Biochemist: I want to understand what makes an antibody Fv bind ubiquitin-like protein 4A from the barnacle Pollicipes pollicipes. The site poses a mixed problem: a greasy patch on a β-sheet, edged by lysines and arginines. A binder has to bury the oily part and also answer all that positive charge. Here are the sequences, numbered sequentially along each chain.

Target: MEITVKILQGEECQVEVSQDTTISMLKTLVESKLRVPKQTQKLVYRGKTLQDDETVTSSRLTPGAKVFLVTMKTTASAPPTDPWAPLQSLAERHLGKEDAPRLLAEFKKKFELRLSAMSMDDIQRFCASDMKEF

Starting binder: VH: EVQLQQSGAELVKAGASVKLSCPASGLTFIDYDSHWVKQRPEQGLEWIGRIDFGDGDTKFDPKFQGKATITADTSSNTAYLQLSSLTSEDTAVYYCAREVDVFDFYWGQGTTLTVSS VL: DIQMTQSSSSFSVSLGDRVTITCKATEDIYGFIAWYQQKPGSAPRLLISGASELETGVPSRFSGSGSGKDYTLSITSLQTEDVATYYCQQLFSSPHTFGGGTKLEIK

Structure prediction before any mutation:
Amino acid sequence: MEITVKILQGEECQVEVSQDTTISMLKTLVESKLRVPKQTQKLVYRGKTLQDDETVTSSRLTPGAKVFLVTMKTTASAPPTDPWAPLQSLAERHLGKEDAPRLLAEFKKKFELRLSAMSMDDIQRFCASDMKEF
Amino acid sequence: EVQLQQSGAELVKAGASVKLSCPASGLTFIDYDSHWVKQRPEQGLEWIGRIDFGDGDTKFDPKFQGKATITADTSSNTAYLQLSSLTSEDTAVYYCAREVDVFDFYWGQGTTLTVSS
Amino acid sequence: DIQMTQSSSSFSVSLGDRVTITCKATEDIYGFIAWYQQKPGSAPRLLISGASELETGVPSRFSGSGSGKDYTLSITSLQTEDVATYYCQQLFSSPHTFGGGTKLEIK
Repeated sequence: MEITVKILQGEECQVEVSQDTTISMLKTLVESKLRVPKQTQKLVYRGKTLQDDETVTSSRLTPGAKVFLVTMKTTASAPPTDPWAPLQSLAERHLGKEDAPRLLAEFKKKFELRLSAMSMDDIQRFCASDMKEF
Repeated sequence: EVQLQQSGAELVKAGASVKLSCPASGLTFIDYDSHWVKQRPEQGLEWIGRIDFGDGDTKFDPKFQGKATITADTSSNTAYLQLSSLTSEDTAVYYCAREVDVFDFYWGQGTTLTVSS
Repeated sequence: DIQMTQSSSSFSVSLGDRVTITCKATEDIYGFIAWYQQKPGSAPRLLISGASELETGVPSRFSGSGSGKDYTLSITSLQTEDVATYYCQQLFSSPHTFGGGTKLEIK
């Protein structure tokens, strides 16, 4: 089915979706067509904000529906999250503050070395599998 | 043609309750939201709340919590506004509107409510 | 909750004037604003949607503009039929609050 996604007083696009298409997937298609970063998108349909985990069916989108796109200023001027912070907290809890930094530094070094040696295909296969090493 | 034929004028005593109706005709889909708007004499518009005909969910302006109840009858395509514990502050024209899109509303003609002491 | 403030409750105007009515939101509403005209005894009439989109049948002397928190309805070359009360309404989040209204009066 086809729906229209429109920026208020701006561009619009037609997007082909199915009943099982999630709003998250729809935002990805909209990013491709309108060049609006997915993370900044808010989609409004019939006065309601569509949530990422909803589907075309659960949002009651119909053929020819007009969905409005808002480009949100991200409130994520929040400090960048350190991707290692959860692991550091875990290590400090189990190994103490003296030993945890050394272990984490060694793990980071080995992890980064493994990533630098991987092709994109290798990274995709690694991400698709369970992290059995943990 | 979409038409919202609101119920007729009401004269009701203070302390009582009233239920205003807003039947709609000419809509292809019945799950569009209904909104209610208050306008006191010589005053501005106040949004009261809305109901989603599809799932019965309601939202209200906090000023109307406990005062207003919004219900819907999907079989008759009718929205209702019930006002309780009426006072002179409830004397107003009450509009219903049916939202078919973010900026696409069909308005009823308004129902005048007069609350007497 | 987002509150909408119209800067004036009334204007005394002359035919042919340019009239500017402003509306300020307490939070960003991202252009989700509607402008209405209301004459005594009638339901509000939608003039402008999405901050600047003129509704079908509305004369081109009406225009809307603005972004963020600040929005404007403009009428160029005021006509007698433009004597009315004008409201903004934000439609970004519930409750969908209205501005206090601006009444135009011919002097």

Structural biologist: One caution first: every structure and every binding call here is computed from a modelled interface, not measured. In the starting model, the light chain covers the greasy patch with L:Tyr30, L:Phe32 and L:Phe92. The heavy chain sets H:Asp31, H:Asp33 and H:Asp52 against the target's Arg46, Lys48 and Arg60. That starting design is our first baseline.

Biochemist: Let's begin with L:p.Phe92Val, in the third light-chain loop. The phenylalanine packs against the target's Lys42 and Met72. With this variant, does the binder become less sticky toward the target?

Structural biologist: Yes, it is predicted to be much less sticky, so the baseline stays. The model no longer settles on a pose it can trust, which leaves no new contacts to read. Valine is still greasy but much smaller and has no ring, so it probably covers too little of this surface.

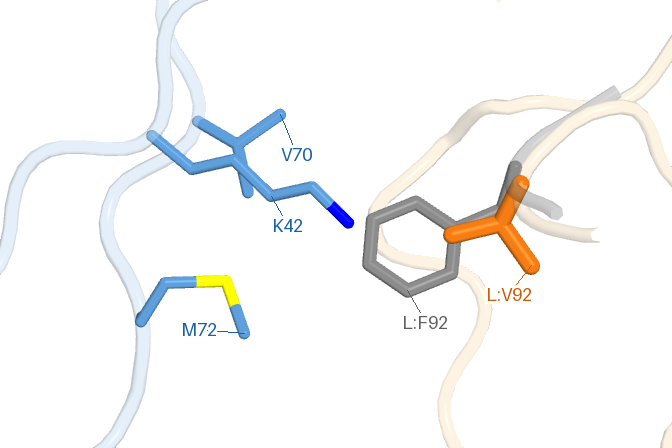
L:p.Phe92Val with target residues Lys42, Val70 and Met72; the old side chain is gray, the new one orange and the target blue. Here and below, any dashes link polar atoms that lie close in one sampled model; the text counts only contacts that most of the models share.

Biochemist: Next is L:p.Phe32Tyr, in the first light-chain loop. The phenylalanine sits on the target's Leu8, Val44, Phe68 and Val70. What is the expected affinity change?

Structural biologist: A large decrease is predicted, and the baseline is unchanged. Again, no dependable placement comes out of the model. The mutation keeps the ring and adds a hydroxyl, so the likely problem is a polar group among purely greasy neighbors.

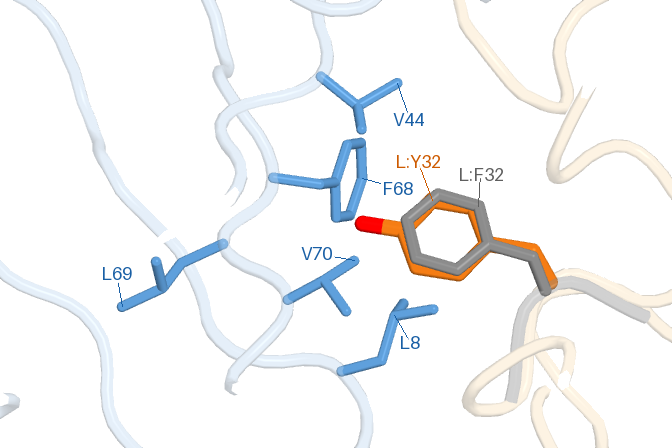
L:p.Phe32Tyr with target residues Leu8, Val44, Phe68, Leu69 and Val70.

Biochemist: In the same loop, L:Tyr30 packs on the target's Val70 and Met72. Is the L:p.Tyr30Ile variant an improvement over the baseline for binding?

Structural biologist: No, it's predicted to be a big step backward, and we keep the baseline. The complex loses its well-defined pose, so there are no contacts to compare. Isoleucine offers grease but neither the ring nor the hydroxyl, and I infer that at least one of those matters here.

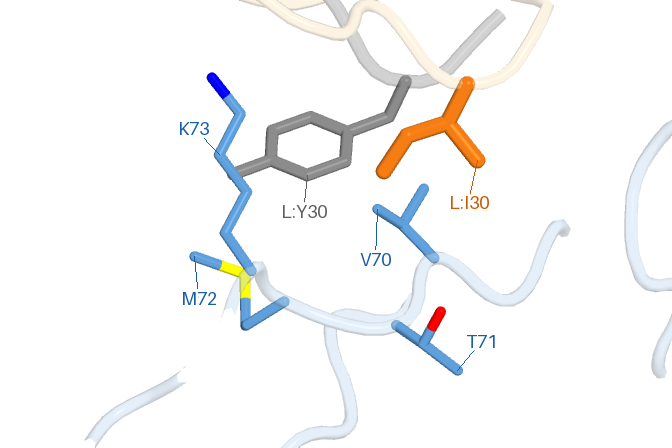
L:p.Tyr30Ile with target residues Val70, Thr71, Met72 and Lys73.

Biochemist: Back to L:Phe32, still resting on Leu8, Val44, Phe68 and Val70 of the target. Does L:p.Phe32Val strengthen how the binder holds on?

Structural biologist: No, predicted binding gets far weaker, and the baseline carries on. The model can't place this variant reliably either. Valine has no polar group to blame, so its smaller size and missing ring are the likelier fault. Taken with the tyrosine variant, this suggests the spot wants a side chain that is both large and fully nonpolar.

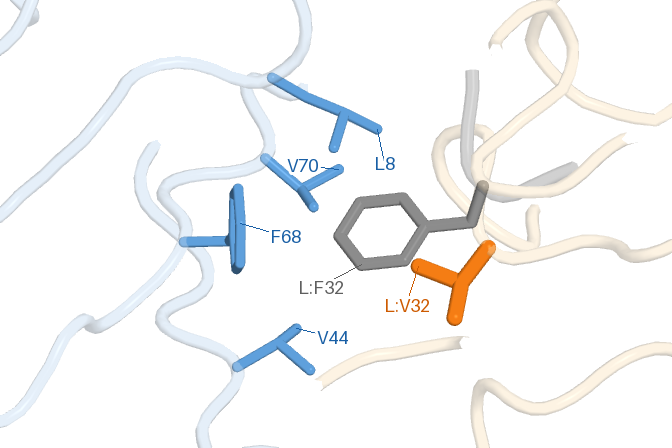
L:p.Phe32Val with target residues Leu8, Val44, Phe68 and Val70.

Biochemist: Now the heavy chain. H:Val102, in the third loop, packs on the target's Phe68. Would H:p.Val102Gln hurt how this binder sticks to the target?

Structural biologist: No, it's predicted to help, so this variant becomes the new baseline. Gln102 still packs on Phe68, and its side chain now hydrogen-bonds to the backbone of the target's Gly47. A polar tip on a side chain long enough to keep the greasy contact probably explains the gain. One blemish is that H:Arg50 now lies close to the target's Lys48, positive beside positive.

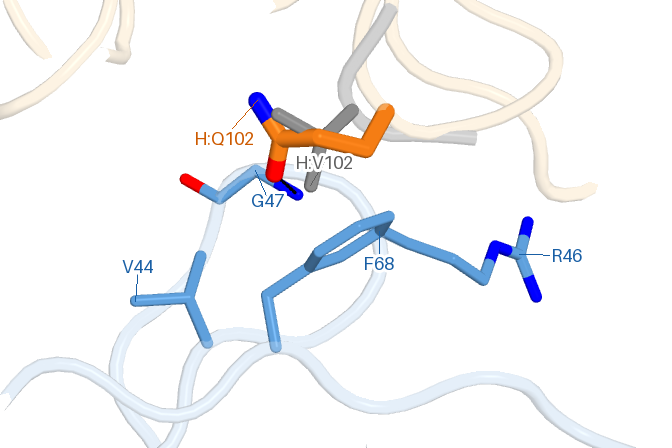
H:p.Val102Gln with target residues Val44, Arg46, Gly47 and Phe68.

Biochemist: With glutamine in place, look at H:Asp31 in the first heavy-chain loop. Its backbone hydrogen-bonds to the target's Arg46. Should I prioritize H:p.Asp31Asn when choosing which binders to make?

Structural biologist: No, deprioritize it; predicted binding falls, and the baseline holds. Asn31 keeps the backbone hydrogen bond. H:Gln102 even gains one to the backbone of Arg46, and H:Phe103 now packs on Phe68. The contacts therefore don't account for the drop, though losing a negative charge beside an arginine may contribute.

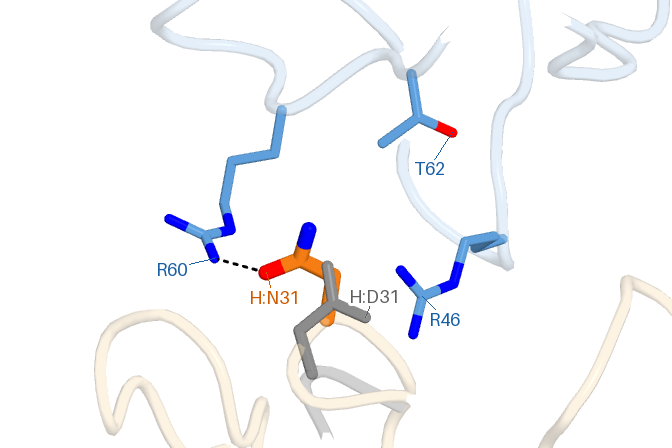
H:p.Asp31Asn with target residues Arg46, Arg60 and Thr62.

Biochemist: L:Gly50, in the second light-chain loop, only grazes the target's Leu8 and Gln9. With L:p.Gly50Tyr, does the binder become less sticky toward the target?

Structural biologist: Yes, much less sticky by prediction, and the baseline remains. The model loses confidence in how the partners dock. Glycine has no side chain, so a bulky tyrosine this close to the target may simply not fit.

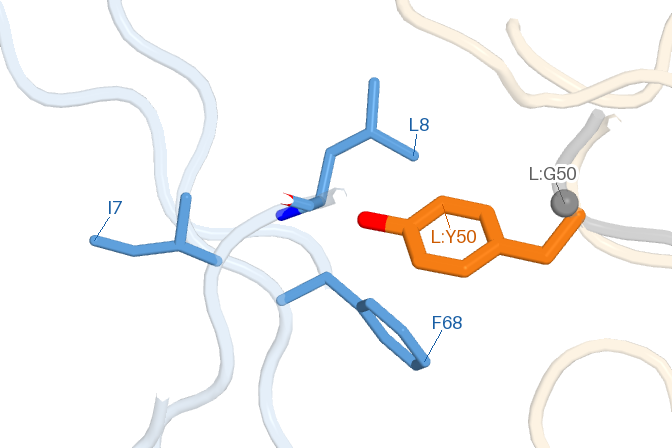
L:p.Gly50Tyr with target residues Ile7, Leu8 and Phe68.

Biochemist: Let's return to L:Tyr30, which packs on the target's Val70 and Met72. What is the expected affinity change for L:p.Tyr30Leu?

Structural biologist: A large decrease is predicted, so the baseline is kept. As with isoleucine, no convincing pose emerges. Leucine has a different branching pattern, but it too lacks the ring and the hydroxyl. That fits the idea that grease alone isn't enough here.

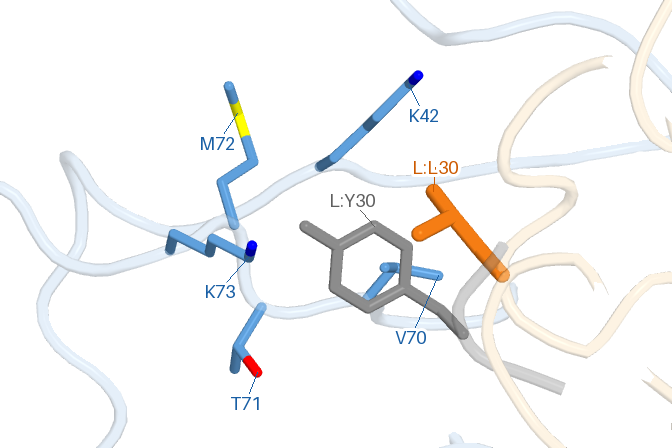
L:p.Tyr30Leu with target residues Lys42, Val70, Thr71, Met72 and Lys73.

Biochemist: H:Gly54, in the second heavy-chain loop, makes only slight contact with the target's Arg60. Is H:p.Gly54Asp an improvement over the baseline for binding?

Structural biologist: No, the prediction is a step backward, and the baseline stands. Asp54 does pack on Arg60, and H:Phe103 picks up Phe68. However, H:Asp52 no longer packs on the target's Lys48. That loss may be part of the cost, but the contacts don't settle it. An acid near an arginine looks good on paper, yet it isn't predicted to pay here.

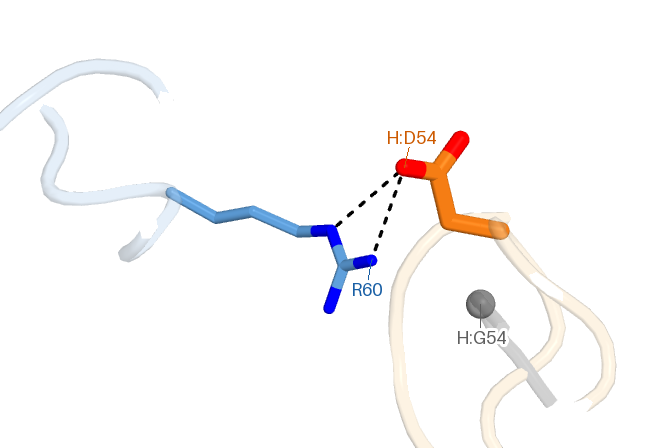
H:p.Gly54Asp with target residue Arg60.

Biochemist: Its neighbor H:Asp55 forms a salt bridge with the same Arg60. Does H:p.Asp55Gln strengthen how the binder holds onto the target?

Structural biologist: No, binding is predicted to weaken, and the baseline stays put. Gln55 packs on Arg60 but, being uncharged, can't form the salt bridge, which is the likeliest reason. Elsewhere, H:Gln102 gains a hydrogen bond to the backbone of Arg46 and H:Phe103 packs on Phe68. Against that, H:Asp52 loses its packing on Lys48, and L:Phe92 loses Val70.

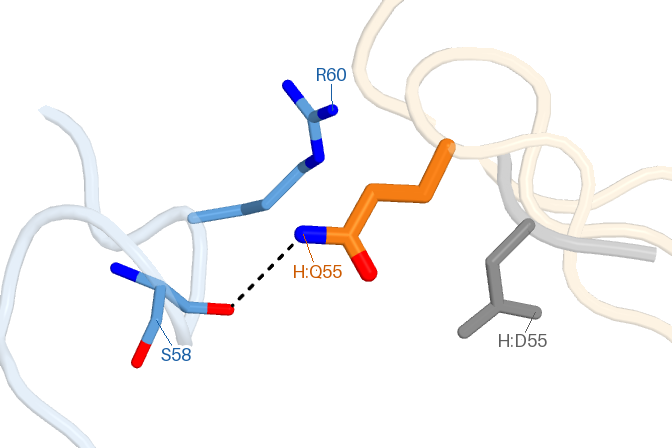
H:p.Asp55Gln with target residues Ser58 and Arg60.

Biochemist: What about keeping the charge at H:Asp31, whose backbone hydrogen-bonds to the target's Arg46? Would H:p.Asp31Glu hurt how this binder sticks to the target?

Structural biologist: Yes, it's predicted to hurt, so the baseline is retained. The backbone hydrogen bond survives, but H:Asp52 stops packing on Lys48. Because glutamate is just as negative, charge can't be the whole story at this position. The extra length probably suits the site less well.

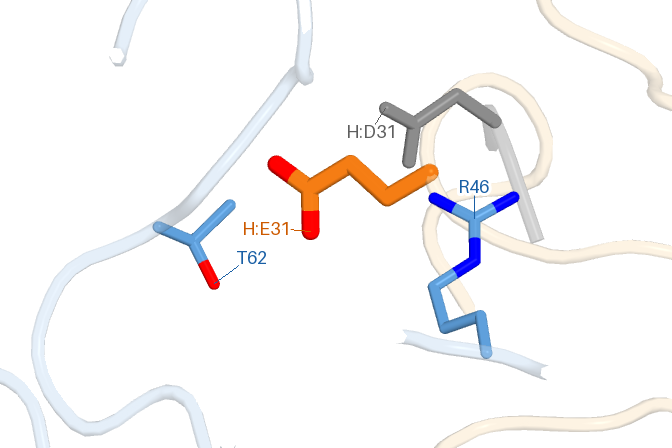
H:p.Asp31Glu with target residues Arg46 and Thr62.

Biochemist: On the light chain, L:Ser52 in the second loop hydrogen-bonds to the target's Gln9. Should I prioritize L:p.Ser52Thr when choosing which binders to make?

Structural biologist: No, deprioritize it; predicted binding falls, and the baseline doesn't change. Thr52 packs on Gln9 but no longer hydrogen-bonds to it, while H:Gln102 gains a bond to the backbone of Arg46. Threonine keeps the hydroxyl, so its added methyl group may be what disturbs the fit.

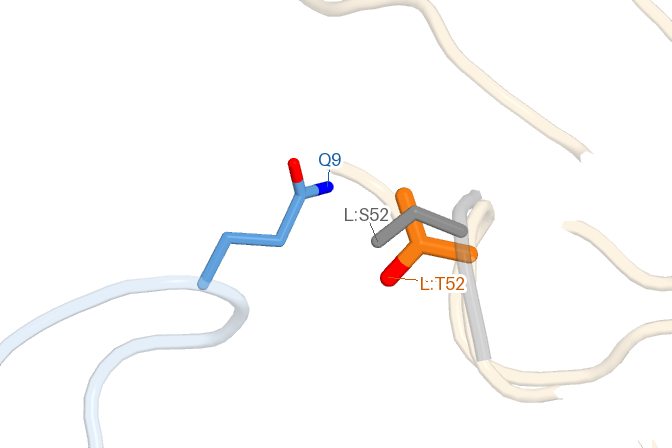
L:p.Ser52Thr with target residue Gln9.

Biochemist: In the current baseline, L:Phe92 packs on the target's Lys42, Val70 and Met72. With L:p.Phe92Ser, does the binder become less sticky?

Structural biologist: Yes, far less sticky by prediction, and the baseline is untouched. Ser92 has no lasting contact with the target. L:Tyr30 also loses Met72, and H:Asp52 loses its packing on Lys48. H:Gln102 gains a hydrogen bond to the backbone of Arg46 and H:Phe103 packs on Phe68, but neither makes up for it. Serine is small and polar, so it likely leaves the greasy surface uncovered, a more extreme version of valine's shortfall.

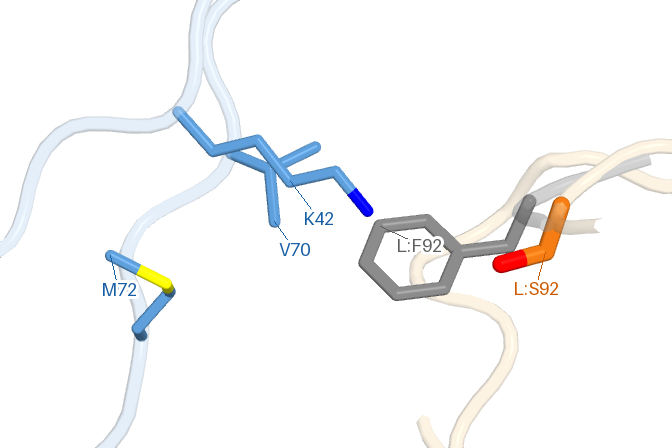
L:p.Phe92Ser with target residues Lys42, Val70 and Met72.

Biochemist: H:Asp101, in the third heavy-chain loop, just brushes the target's Arg46. What is the expected affinity change for H:p.Asp101Gly?

Structural biologist: A large decrease is predicted, so we stay with the baseline. Gly101 doesn't hold any contact with the target, though H:Gln102 gains a hydrogen bond to the backbone of Arg46. Removing a negative charge near an arginine should cost something, but such a slight contact doesn't explain so large a drop.

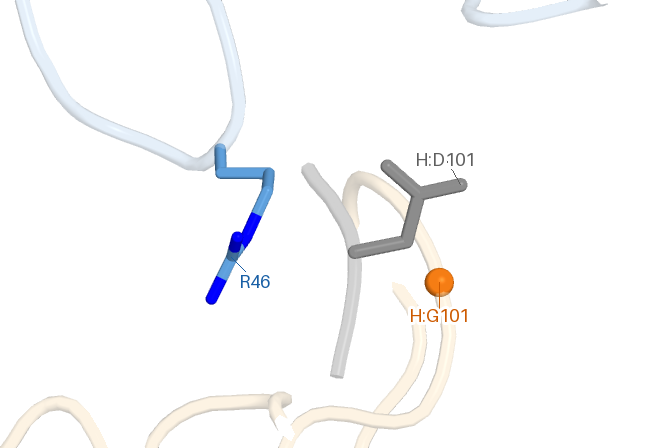
H:p.Asp101Gly with target residue Arg46.

Biochemist: L:Ser94, in the third light-chain loop, has no lasting contact with the target. Is L:p.Ser94Glu an improvement over the baseline for binding?

Structural biologist: Yes, an improvement by prediction, and it becomes the new baseline. Glu94 doesn't touch the target either, so the contacts don't explain the gain. Added negative charge may favor a site this rich in lysine and arginine from a distance, but that is only a guess.

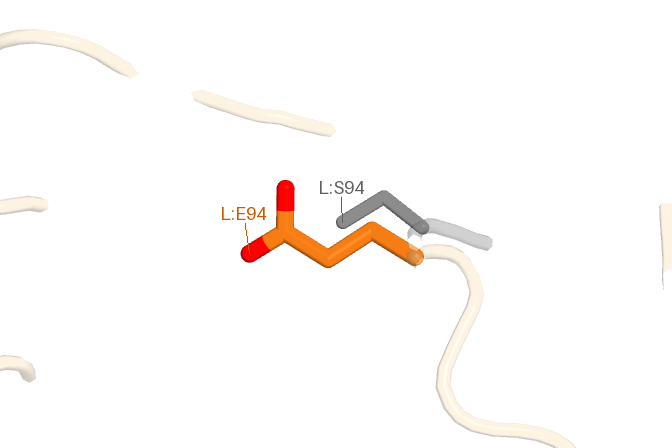
L:p.Ser94Glu, with no target residue close enough to be drawn.

Biochemist: So where does that leave us?

Structural biologist: The overall best carries two mutations, H:p.Val102Gln and L:p.Ser94Glu. It is predicted to bind far better than the starting design, with moderate confidence in the modelled interface.

Best design: VH: EVQLQQSGAELVKAGASVKLSCPASGLTFIDYDSHWVKQRPEQGLEWIGRIDFGDGDTKFDPKFQGKATITADTSSNTAYLQLSSLTSEDTAVYYCAREVDQFDFYWGQGTTLTVSS VL: DIQMTQSSSSFSVSLGDRVTITCKATEDIYGFIAWYQQKPGSAPRLLISGASELETGVPSRFSGSGSGKDYTLSITSLQTEDVATYYCQQLFSEPHTFGGGTKLEIK

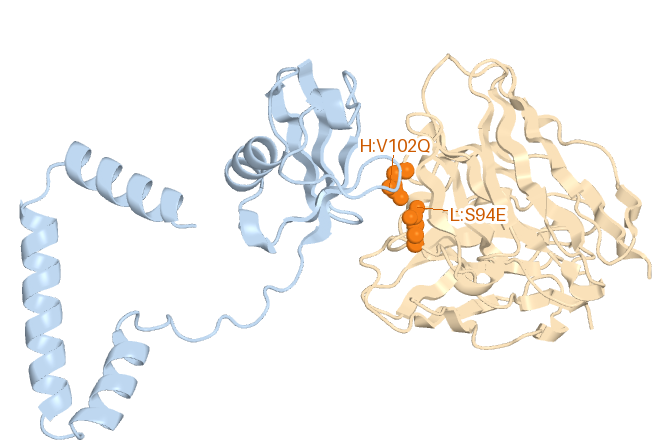
The whole final complex, with the target in pale blue, the binder in pale orange and the side chains that differ from the start as orange spheres.

Biochemist: What does this target want from a binder?

Structural biologist: The predictions favor big aromatic side chains over the greasy patch. L:Phe32 should stay large and fully nonpolar, since both tyrosine and valine fail there. L:Phe92 needs its bulk, as valine and serine both fall far short. L:Tyr30 shouldn't be swapped for a plain greasy chain such as isoleucine or leucine.

Around the rim, they favor well-placed acids. H:Asp55 pairs with the target's Arg60, and H:Asp31 does better than either asparagine or glutamate, so both its charge and its short length may count. H:Asp33 and H:Asp52 face Lys48 in the final model, but neither was varied. H:Asp101 also looks worth keeping, for reasons the contacts leave unclear. More acid isn't automatically better, though: it is predicted to help at L:94 and to hurt at H:54.

At H:102, a side chain that can both touch Phe68 and hydrogen-bond to the backbone of Gly47 is favored over a purely greasy one. Finally, avoid adding bulk where the second light-chain loop runs close to the target: tyrosine at L:Gly50 is predicted to be very costly, and even one extra methyl at L:Ser52 is unfavorable.